# Reading a minibinder's interface with adenylyl-sulfate kinase

The target is adenylyl-sulfate kinase from Staphylococcus carnosus: MVKSQNITWHDSEVTKNERQEKNGHKSVVLWFTGLSGSGKSTISVALEKALFERGVRSYRLDGDNIRHGLNNNLGFSPEDRKENIRRIGEVSKLLSDAGLITLTAFISPYREDRDHVREILEDGEFVEVYTKASVAACEERDPKQLYKKVRAGEIKNFTGIDAPYEAPEDPEIIVDTEENSVEEAVEQIIQYLEDQKVI

The starting design is an 80-residue minibinder: HMTPAEILRRKLRGFIEELREELAGGEAEDPGASSRALKTAEQQLAYFETEAAEESAGEYYIAIAMFLSEDDVMRILSQQ

Modelled complex:
């Protein structure tokens, strides 16, 4: 008899709303998406620091930690790549329920996978941040000139691959990394969070 | 000469060799992170060489880019 699941398993006496009230901010998932070199990682790292300095409780999910822990039984097949995103979405949901602003900067190329994460979150809880950059802009933002080496010798082969990426159709935030510095991008995102009364 | 997939595989090998040299020489700025990236890249290479032969170069790129840092992905792409 397994009736205890439905009768005795109430949510914690401390609700998500109570956590948000105590924290002084709402919880959302900032889901960064965009091409490699568009600034996802750099902006998310800078944003985490800026939120921390403002007393906001945030956590940035690291792909290396996920790969070597939660997802250590996944390979690299298309099915496993889709499952990787699904699990990250579920973790993000739990962190948001715990009162944190969660940052993710995984490549997440397919709309279907990102939209599934949106669907498991509450209205307004999923904030899709599209880092929009051209190939030329990505080349110019390479701090160690690694991307320039690719362009000079290999970029045609890379761009001719048609890497599968489905830009979001209606993202909450578009950051144009061709037009903005990292600092400007961070301020844009913070302004959005303030406007939405998240922070 | 080479297909895009063969080029990506070669670049991944170059990255692996570079990390091995950095770890062996004590030159890695963060040896723990470098060791984990090396393990991931070695597993990706094994996948590409044995299980992913039928995937497009674009899908192989996604498999690499999903599980490594953006800096490491750019290092791979910049390899000879």
């Amino acid at each position: 008899m397994v009736k205890s699941q439905n009768i005795t398993w109430h949510d914690s006496e401390v609700t998500k709303n109570e956590r948000q009230e105590k924290n002084g901010h709402k919880s959302v998932v900032l889901w960064f998406t965009g091409l490699s070199g568009s600034g996802k990682s750099t902006i998310s790292v800078a944003l985490e620091k800026a939120l921390f300095e403002r007393g906001v409780r945030s956590y940035r999910l690291d792909g290396d930690n996920i790969r070597h822990g939660l997802n250590n039984n996944l390979g690299f097949s298309p099915e496993d790549r889709k499952e990787n995103i699904r699990r990250i979405g579920e973790v993000s949901k739990l962190l948001s329920d715990a009162g944190l602003i969660t940052l993710t900067a995984f490549i997440s190329p397919y709309r279907e996978d990102r939209d599934h994460v949106r669907e498991i979150l509450e209205d307004g809880e999923f904030v899709e941040v599209y880092t929009k950059a051209s190939v030329a802009a990505c080349e110019e933002r390479d701090p160690k000139q690694l991307y320039k080496k690719v362009r000079a010798g290999e970029i045609k082969n890379f761009t001719g691959i048609d890497a599968p990426y489905e830009a979001p159709e209606d993202p909450e935030i578009i950051v144009d990394t061709e037009e903005n510095s990292v600092e400007e991008a961070v301020e844009q995102i913070i302004q959005y969070l303030e406007d939405q009364k998240v922070i | 000469h080479m297909t895009p997939a063969e080029i990506l595989r070669r670049k991944l090998r170059g990255f692996i060799e570079e990390l091995r040299e950095e770890l062996a020489g004590g030159e890695a700025e963060d040896p723990g992170a470098s060791s984990r990236a090396l393990k991931t890249a070695e597993q990706q290479l094994a996948y590409f060489e044995t299980e992913a032969a039928e995937e497009s170069a674009g899908e192989y790129y996604i498999a690499i880019a999903m599980f490594l840092s953006e800096d490491d992905v750019m290092r791979i792409l910049s390899q000879q």

Binder helix 2 lies against target D64, H68 and the loop carrying F76. Helix 3 reaches target R81, N84, I85, I107 and P109, while helix 4 runs from target G37 to L146 and Y147. Helix 1 meets the target loop spanning E154 to I161.

All structures and changes in binding described here are computed predictions, and none has been measured. Each step makes one or more replacements in the incumbent, the best binder so far, and is compared with it.

## Helix 2 and the target's F76 loop

Step 1. Binder Y47 rests against target F76 and S77. Judge the Y47N variant: does predicted binding drop?

Result: Yes, it drops steeply, and the binder can no longer be placed with confidence. Asparagine is short and polar, so it probably cannot cover the surface that the tyrosine ring covers.

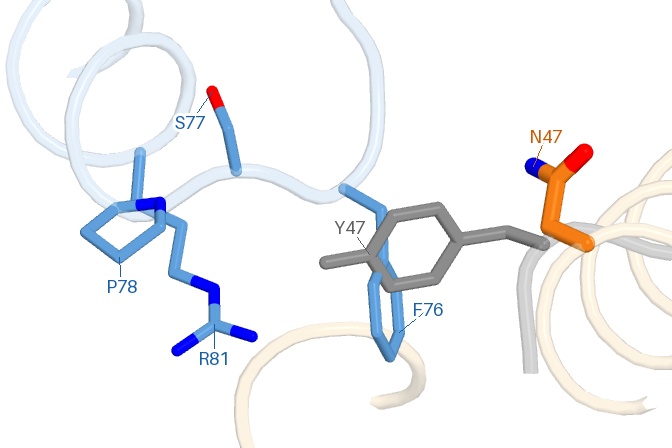
Y47N near target F76, S77, P78 and R81, with the old side chain gray, the new one orange and target residues blue. These views use one predicted model apiece and draw its polar contacts as dashes; some don't hold up in repeat predictions, and the text doesn't count them.

Step 2. Binder Q44 also leans on target F76. Is Q44A predicted to be an improvement on the incumbent?

Result: No, roughly equal, so the incumbent stays. Alanine still touches target F76, which suggests that the glutamine's amide adds little here.

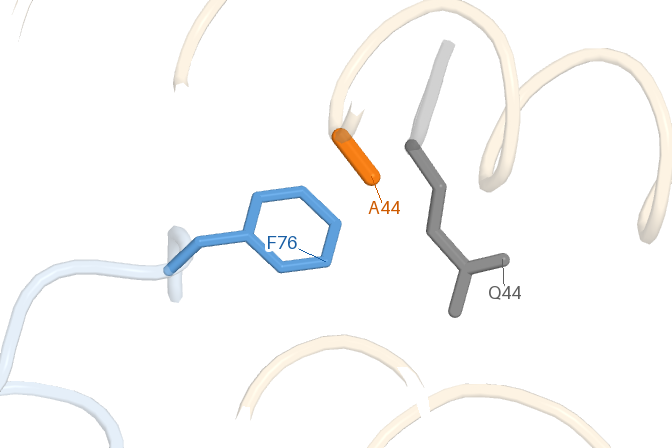
Q44A beside target F76.

Step 3. Binder Q43 is another neighbor of target F76. With Q43E, is modelled binding tightened or loosened?

Result: Loosened, by the look of it. The glutamate keeps that contact and forms a salt bridge with target R67, but the binder shifts and its R36 loses a salt bridge with target D64. The new charge pair may not repay what the rearrangement costs.

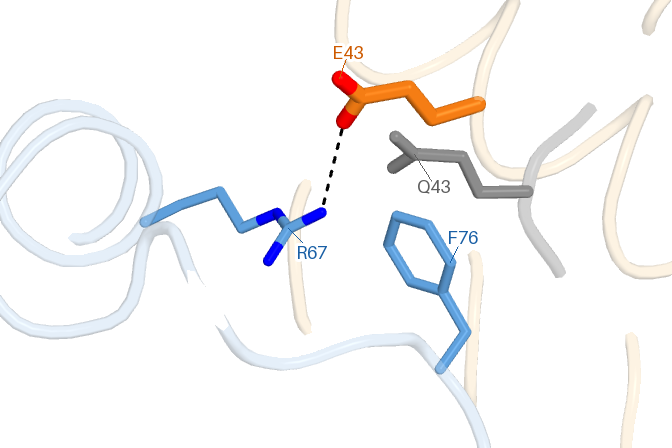
Q43E with target R67 and F76.

Step 4. Binder Q43 and Y47 share target F76, Y47 also touches target S77, and binder A63 sits against target R81. In which direction does Q43Y/Y47L/A63F push predicted binding?

Result: Sharply downward, leaving no reliable binding arrangement. Two new rings may crowd the interface while a useful one is removed, but no single replacement can be blamed.

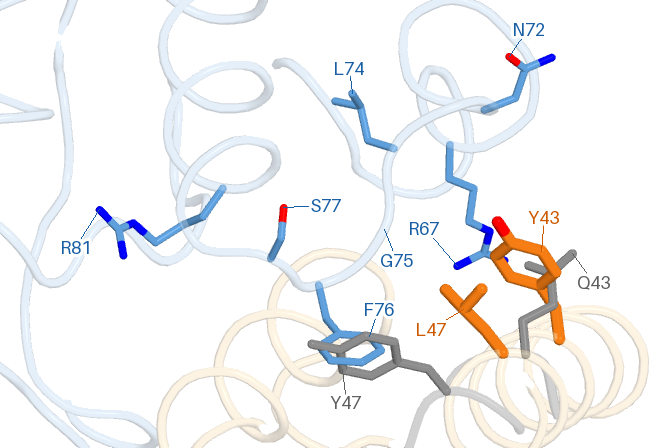
Y47L and Q43Y amid target residues including R67, F76, S77 and R81.

## Along helices 3 and 4

Step 5. Binder M74 lies against target L146 and Y147. Pick the word for the M74L variant's expected binding: stronger or weaker?

Result: Much weaker, and the binder's position becomes uncertain. Both side chains are hydrophobic, so shape is the likelier cause: branched leucine may not fit where an unbranched, flexible methionine does.

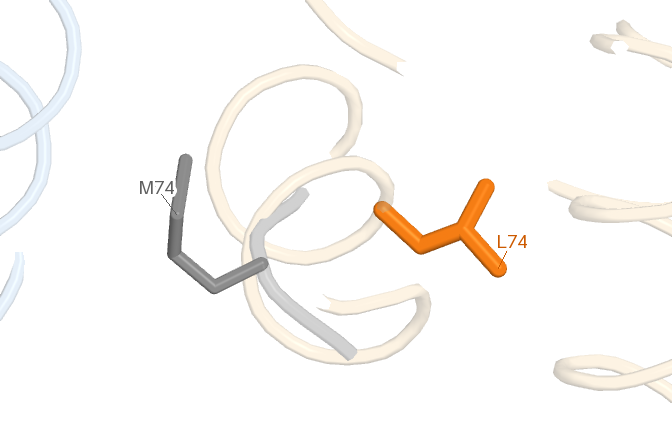
M74L, with the old binder laid onto the new pose and no target residue close enough to draw.

Step 6. Binder G58 only grazes target I161, A163 and P164. Judge the G58F variant: does computed binding drop?

Result: Yes, it drops a long way, and no dependable complex emerges. A lightly contacting glycine can look like a gap to fill, but it may instead mark a close backbone approach with no room for a ring.

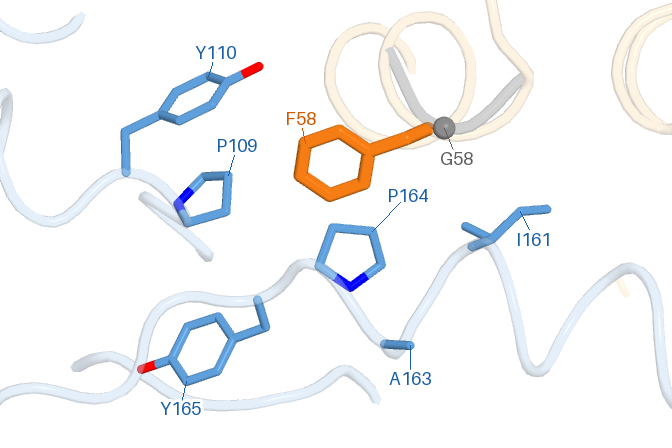
G58F among target P109, Y110, I161, A163, P164 and Y165.

Step 7. Binder Q43 touches target F76, binder Y61 hydrogen-bonds to target S36 and touches A163, and binder M66 nestles among target R81, N84, I85 and I107. Is Q43E/Y61L/M66Q predicted to improve on the incumbent?

Result: No, a step backward, and the starting design stays. Binder E43 pairs with target R67, while binder L61 keeps target A163 but loses the hydrogen bond. Binder Q66 bonds to the backbone of target R81 and I107, yet gives up N84 and I85. Burying a polar amide may be costly, although Q43E already does harm alone.

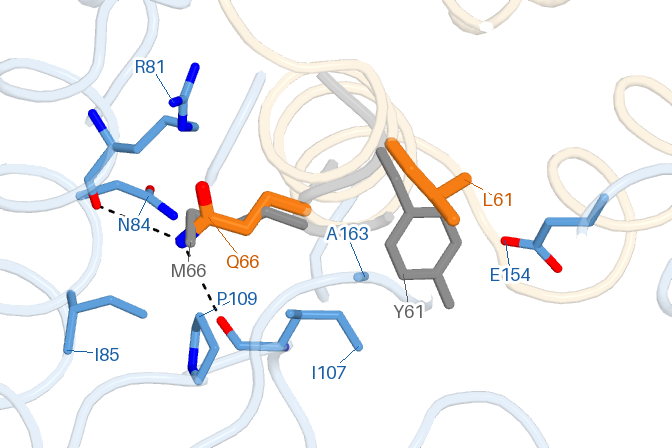
M66Q and Y61L with target residues including R81, N84, I85, I107 and A163.

## Helix 1 and its surroundings

Step 8. Binder P4 sits against target I161. With P4D, is predicted binding tightened or loosened?

Result: Tightened, by the look of it, and this variant becomes the incumbent. The aspartate has no lasting target partner; elsewhere, binder K11 gains target I155 and binder R75 leaves target L146. These contacts do not readily explain the gain. Aspartate often stabilizes the start of a helix, which is one possible reason.

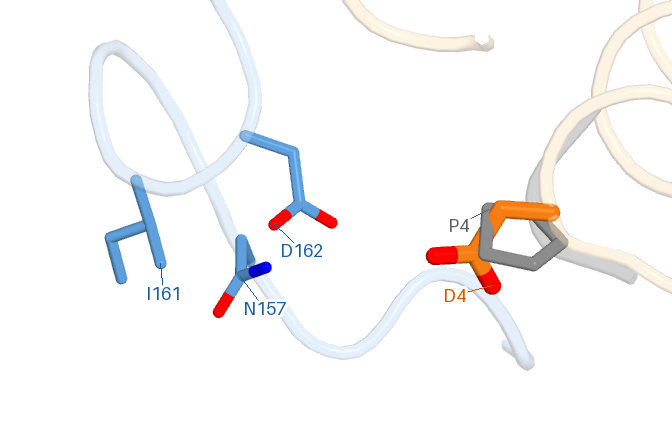
P4D near target N157, I161 and D162.

Step 9. In the incumbent, binder R10 forms a salt bridge with target E154. In which direction does R10Y push modelled binding?

Result: Far downward, with no trustworthy placement of the binder. Tyrosine removes the positive charge and puts a rigid ring in place of a flexible chain, and either change could be responsible.

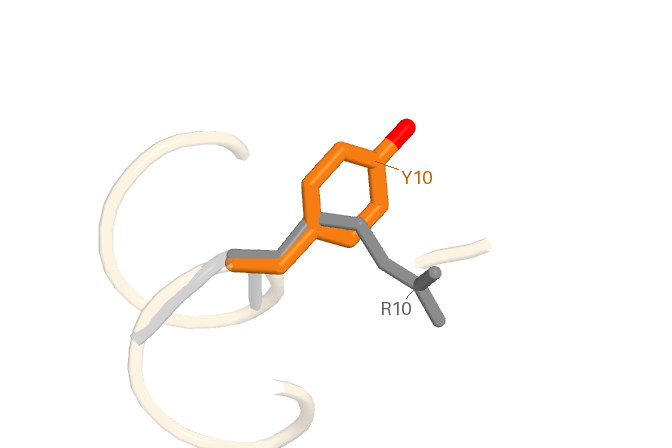
R10Y, with the old binder overlaid on the new pose and no target residue within drawing distance.

Step 10. Binder T3 has no steady partner, binder K11 touches target I155, and binder Y61 meets target S36 and A163. Pick the word for the predicted binding of T3S/K11Q/Y61L: stronger or weaker?

Result: Weaker by a wide margin. The binder shifts, its S3 and Q11 hold no target contact, and its L61 lies against target F158 and T159. Both variants containing Y61L lose ground, hinting that the tyrosine's hydrogen bond matters, but neither isolates it.

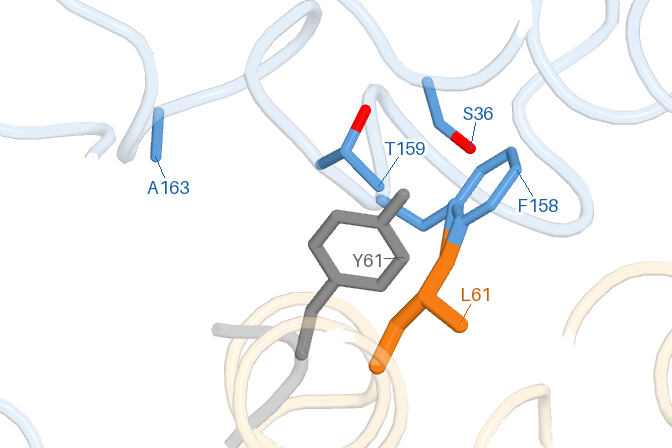
Y61L with target S36, F158, T159 and A163.

## Helix 4, from target G37 to Y147

Step 11. Binder E70 hydrogen-bonds to the backbone of target G37. Judge the E70Y variant: does expected binding drop?

Result: Yes, it drops heavily, and the complex cannot be modelled confidently. Backbone NH groups in a glycine-rich loop generally suit a carboxylate, whereas a bulky ring probably fits poorly there.

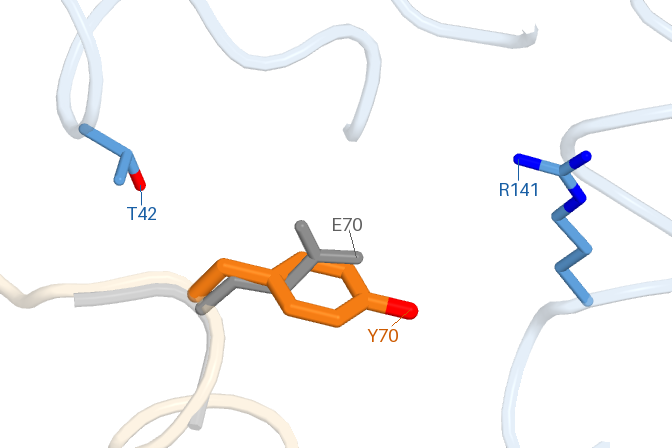
E70Y with target T42 and R141, the old binder laid onto the new pose.

Step 12. Binder M74 now contacts target L146, Y147 and F158. Is M74A predicted to be an improvement on the incumbent?

Result: Yes, a slight improvement, so the incumbent becomes P4D/M74A. Alanine merely brushes target L146, binder K11 leaves target I155, and binder E70 loses its bond to target G37. Those losses do not explain a gain. Taken with M74L, the result suggests that avoiding an awkward shape here matters more than filling space.

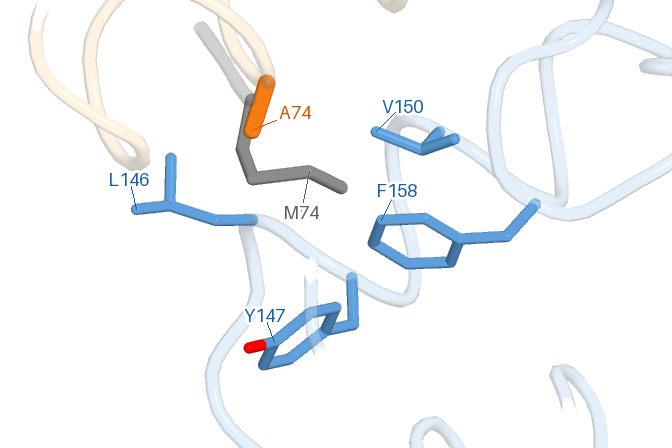
M74A beside target L146, Y147, V150 and F158.

## On and around helix 2

Step 13. Binder A46 makes no consistent contact with the target. With A46E, is computed binding tightened or loosened?

Result: Loosened, by the look of it. The glutamate finds no partner either. Elsewhere, binder K11 pairs with target E154 but nears the like-charged target R151, binder D4 nears target D162, and binder Q43 loses a hydrogen bond to target R67. The effect appears to be indirect.

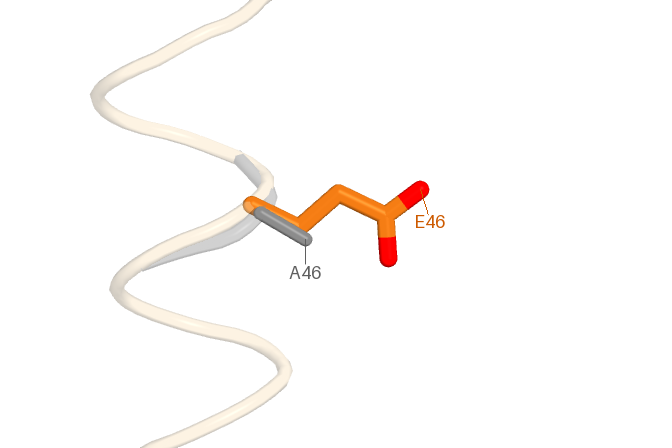
A46E, with no target residue near enough to draw.

Step 14. Binder E27 and A46 lack steady target contacts, and binder A74 brushes target L146. In which direction does E27A/A46E/A74M push predicted binding?

Result: Downward. The methionine regains target L146 and Y147, but binder Y47 leaves target S77 and binder Q43 again loses its bond to target R67. A46E is a plausible contributor, since it is unfavorable alone.

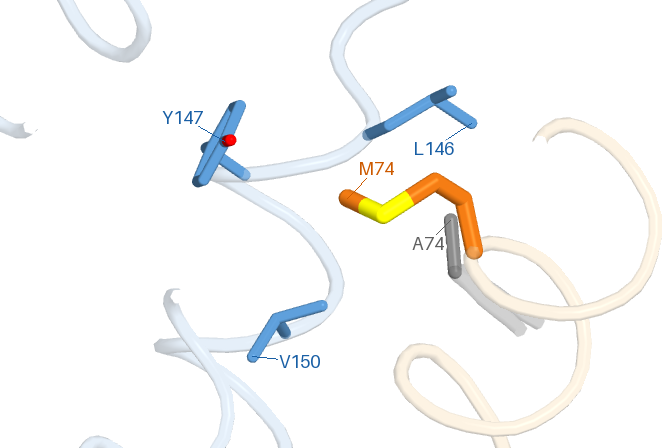
A74M with target L146, Y147 and V150.

Step 15. Binder T40 rests on target F76 in the incumbent. Pick the word for the T40D variant's modelled binding: stronger or weaker?

Result: Far weaker. Aspartate gains a salt bridge with target R67 and a hydrogen bond to target H68, but it sits close to the negative target D64. Binder E59 also loses its links to target R81 and Y110. Repulsion and lost contacts probably outweigh the new bonds, so a charge is best judged against all its neighbors.

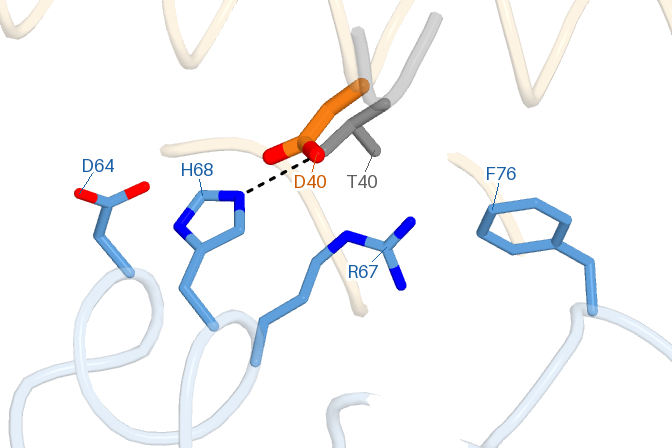
T40D among target D64, R67, H68 and F76.

Step 16. Binder Q43 hydrogen-bonds to target R67 and touches F76, binder A52 has no regular partner, and binder A74 grazes target L146. Judge Q43E/A52G/A74M: does predicted binding drop?

Result: Yes, it drops. Binder E43 pairs with target R67 and binder M74 meets target L146 and Y147, while binder E59 parts from target R81 and Y110. Every variant with Q43E forms that salt bridge and still falls behind, suggesting that neutral glutamine suits this spot better.

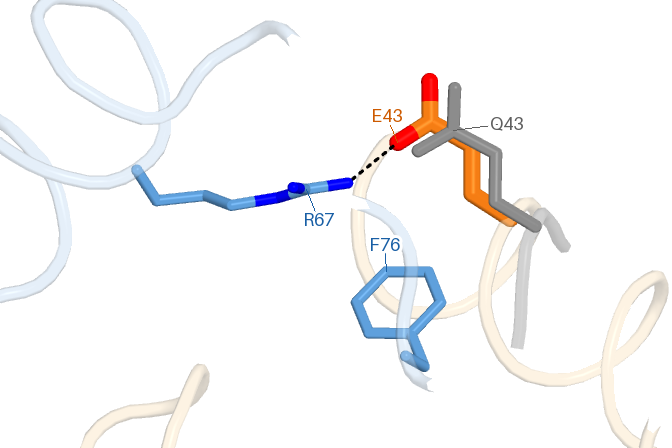
Q43E beside target R67 and F76.

## Helix 3 and the loop leading into it

Step 17. Binder E55 touches target P78 and forms a salt bridge with target R81. Is E55F predicted to improve on the incumbent?

Result: No, a step backward. Phenylalanine still touches target P78 but cannot form the salt bridge, and binder E59 loses its own bridge to target R81 as well. Depriving that arginine of acidic partners is the likely cost.

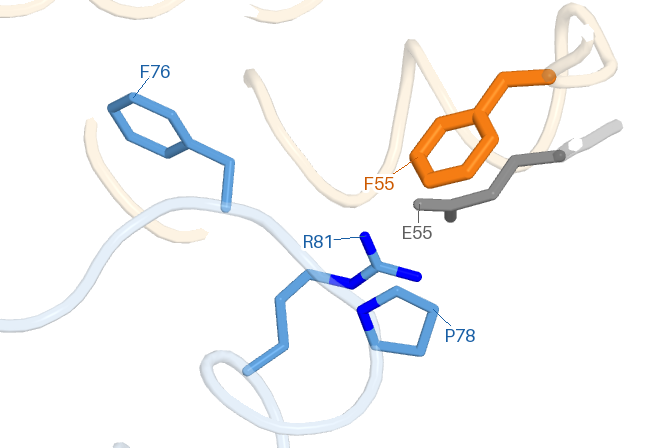
E55F with target F76, P78 and R81.

Step 18. Binder G58 lightly skims target I161 through P164. With G58A, is expected binding tightened or loosened?

Result: Greatly loosened, by the look of it. Alanine makes only faint contact with target F158 and D162 through P164. The binder shifts, losing contacts with target D64, R67 and P78. Together with G58F, this suggests that even a methyl group is too much here.

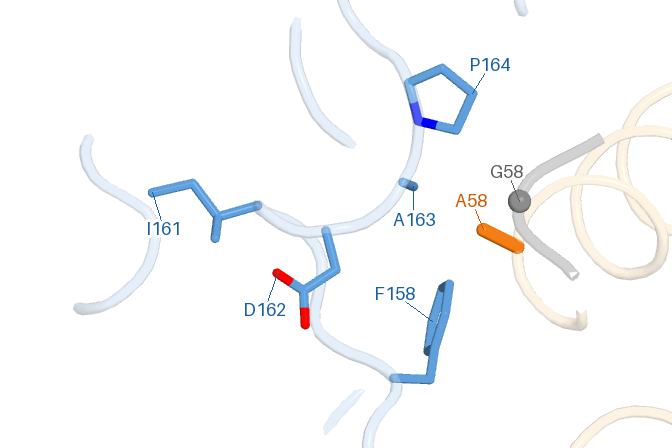
G58A near target F158, I161, D162, A163 and P164.

Step 19. Binder A52 in the loop and Y60 in helix 3 have no lasting target contacts, and binder A74 just reaches target L146. Pick the word for the predicted binding of A52G/Y60Q/A74M: stronger or weaker?

Result: Slightly stronger, and all three replacements are kept. Binder M74 again lies against target L146 and Y147, binder G52 and Q60 find no steady partners, and binder F67 leaves target R81. The contacts offer no clear explanation. Relative to step 16, this variant both adds Y60Q and omits Q43E, so no single replacement earns the credit.

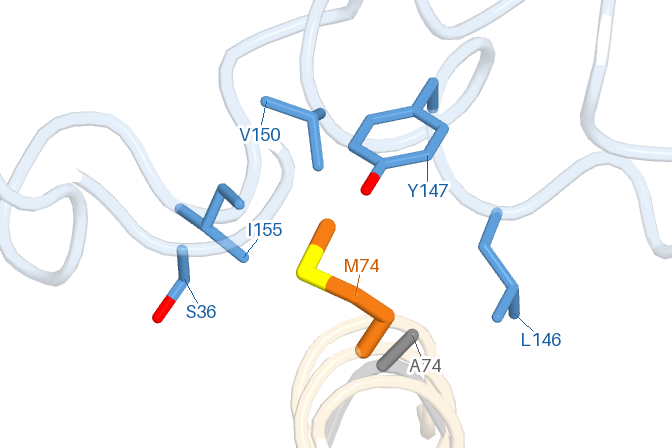
A74M with target S36, L146, Y147, V150 and I155.

## The whole interface

The best design overall is P4D/A52G/Y60Q, with position 74 back at its original methionine: HMTDAEILRRKLRGFIEELREELAGGEAEDPGASSRALKTAEQQLAYFETEGAEESAGEQYIAIAMFLSEDDVMRILSQQ

It is predicted to bind far better than the starting design, with moderate confidence in the modelled interface. Of its changed residues, only D4 has a steady contact in this complex, with target N157.

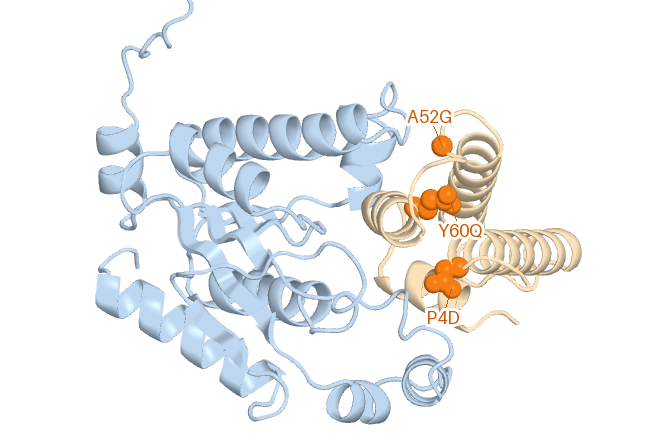
The final complex, with the target pale blue, the binder pale orange and side chains that differ from the start as orange spheres.

The predictions favor keeping the central contacts intact. Around target F76, that means an aromatic Y47 on the binder, with neutral T40 and Q43; binder position 44 also accepts alanine. Near target R81, they favor an acidic binder E55. The best design retains hydrophobic I62, M66 and F67 against the target surface that includes I85, I107, P109 and F76, along with a small A63 and a Y61 that bonds to target S36, though none of these binder residues is tested alone.

The predictions also favor glycine at binder position 58, arginine over tyrosine at 10, glutamate at 70 facing target G37, and methionine or alanine at 74 beside target L146. They argue against enlarging binder G58, putting leucine at 74, trading the charges at 10, 55 or 70 for rings, and adding acids at 40, 43 or 46, even where a salt bridge with target R67 is on offer.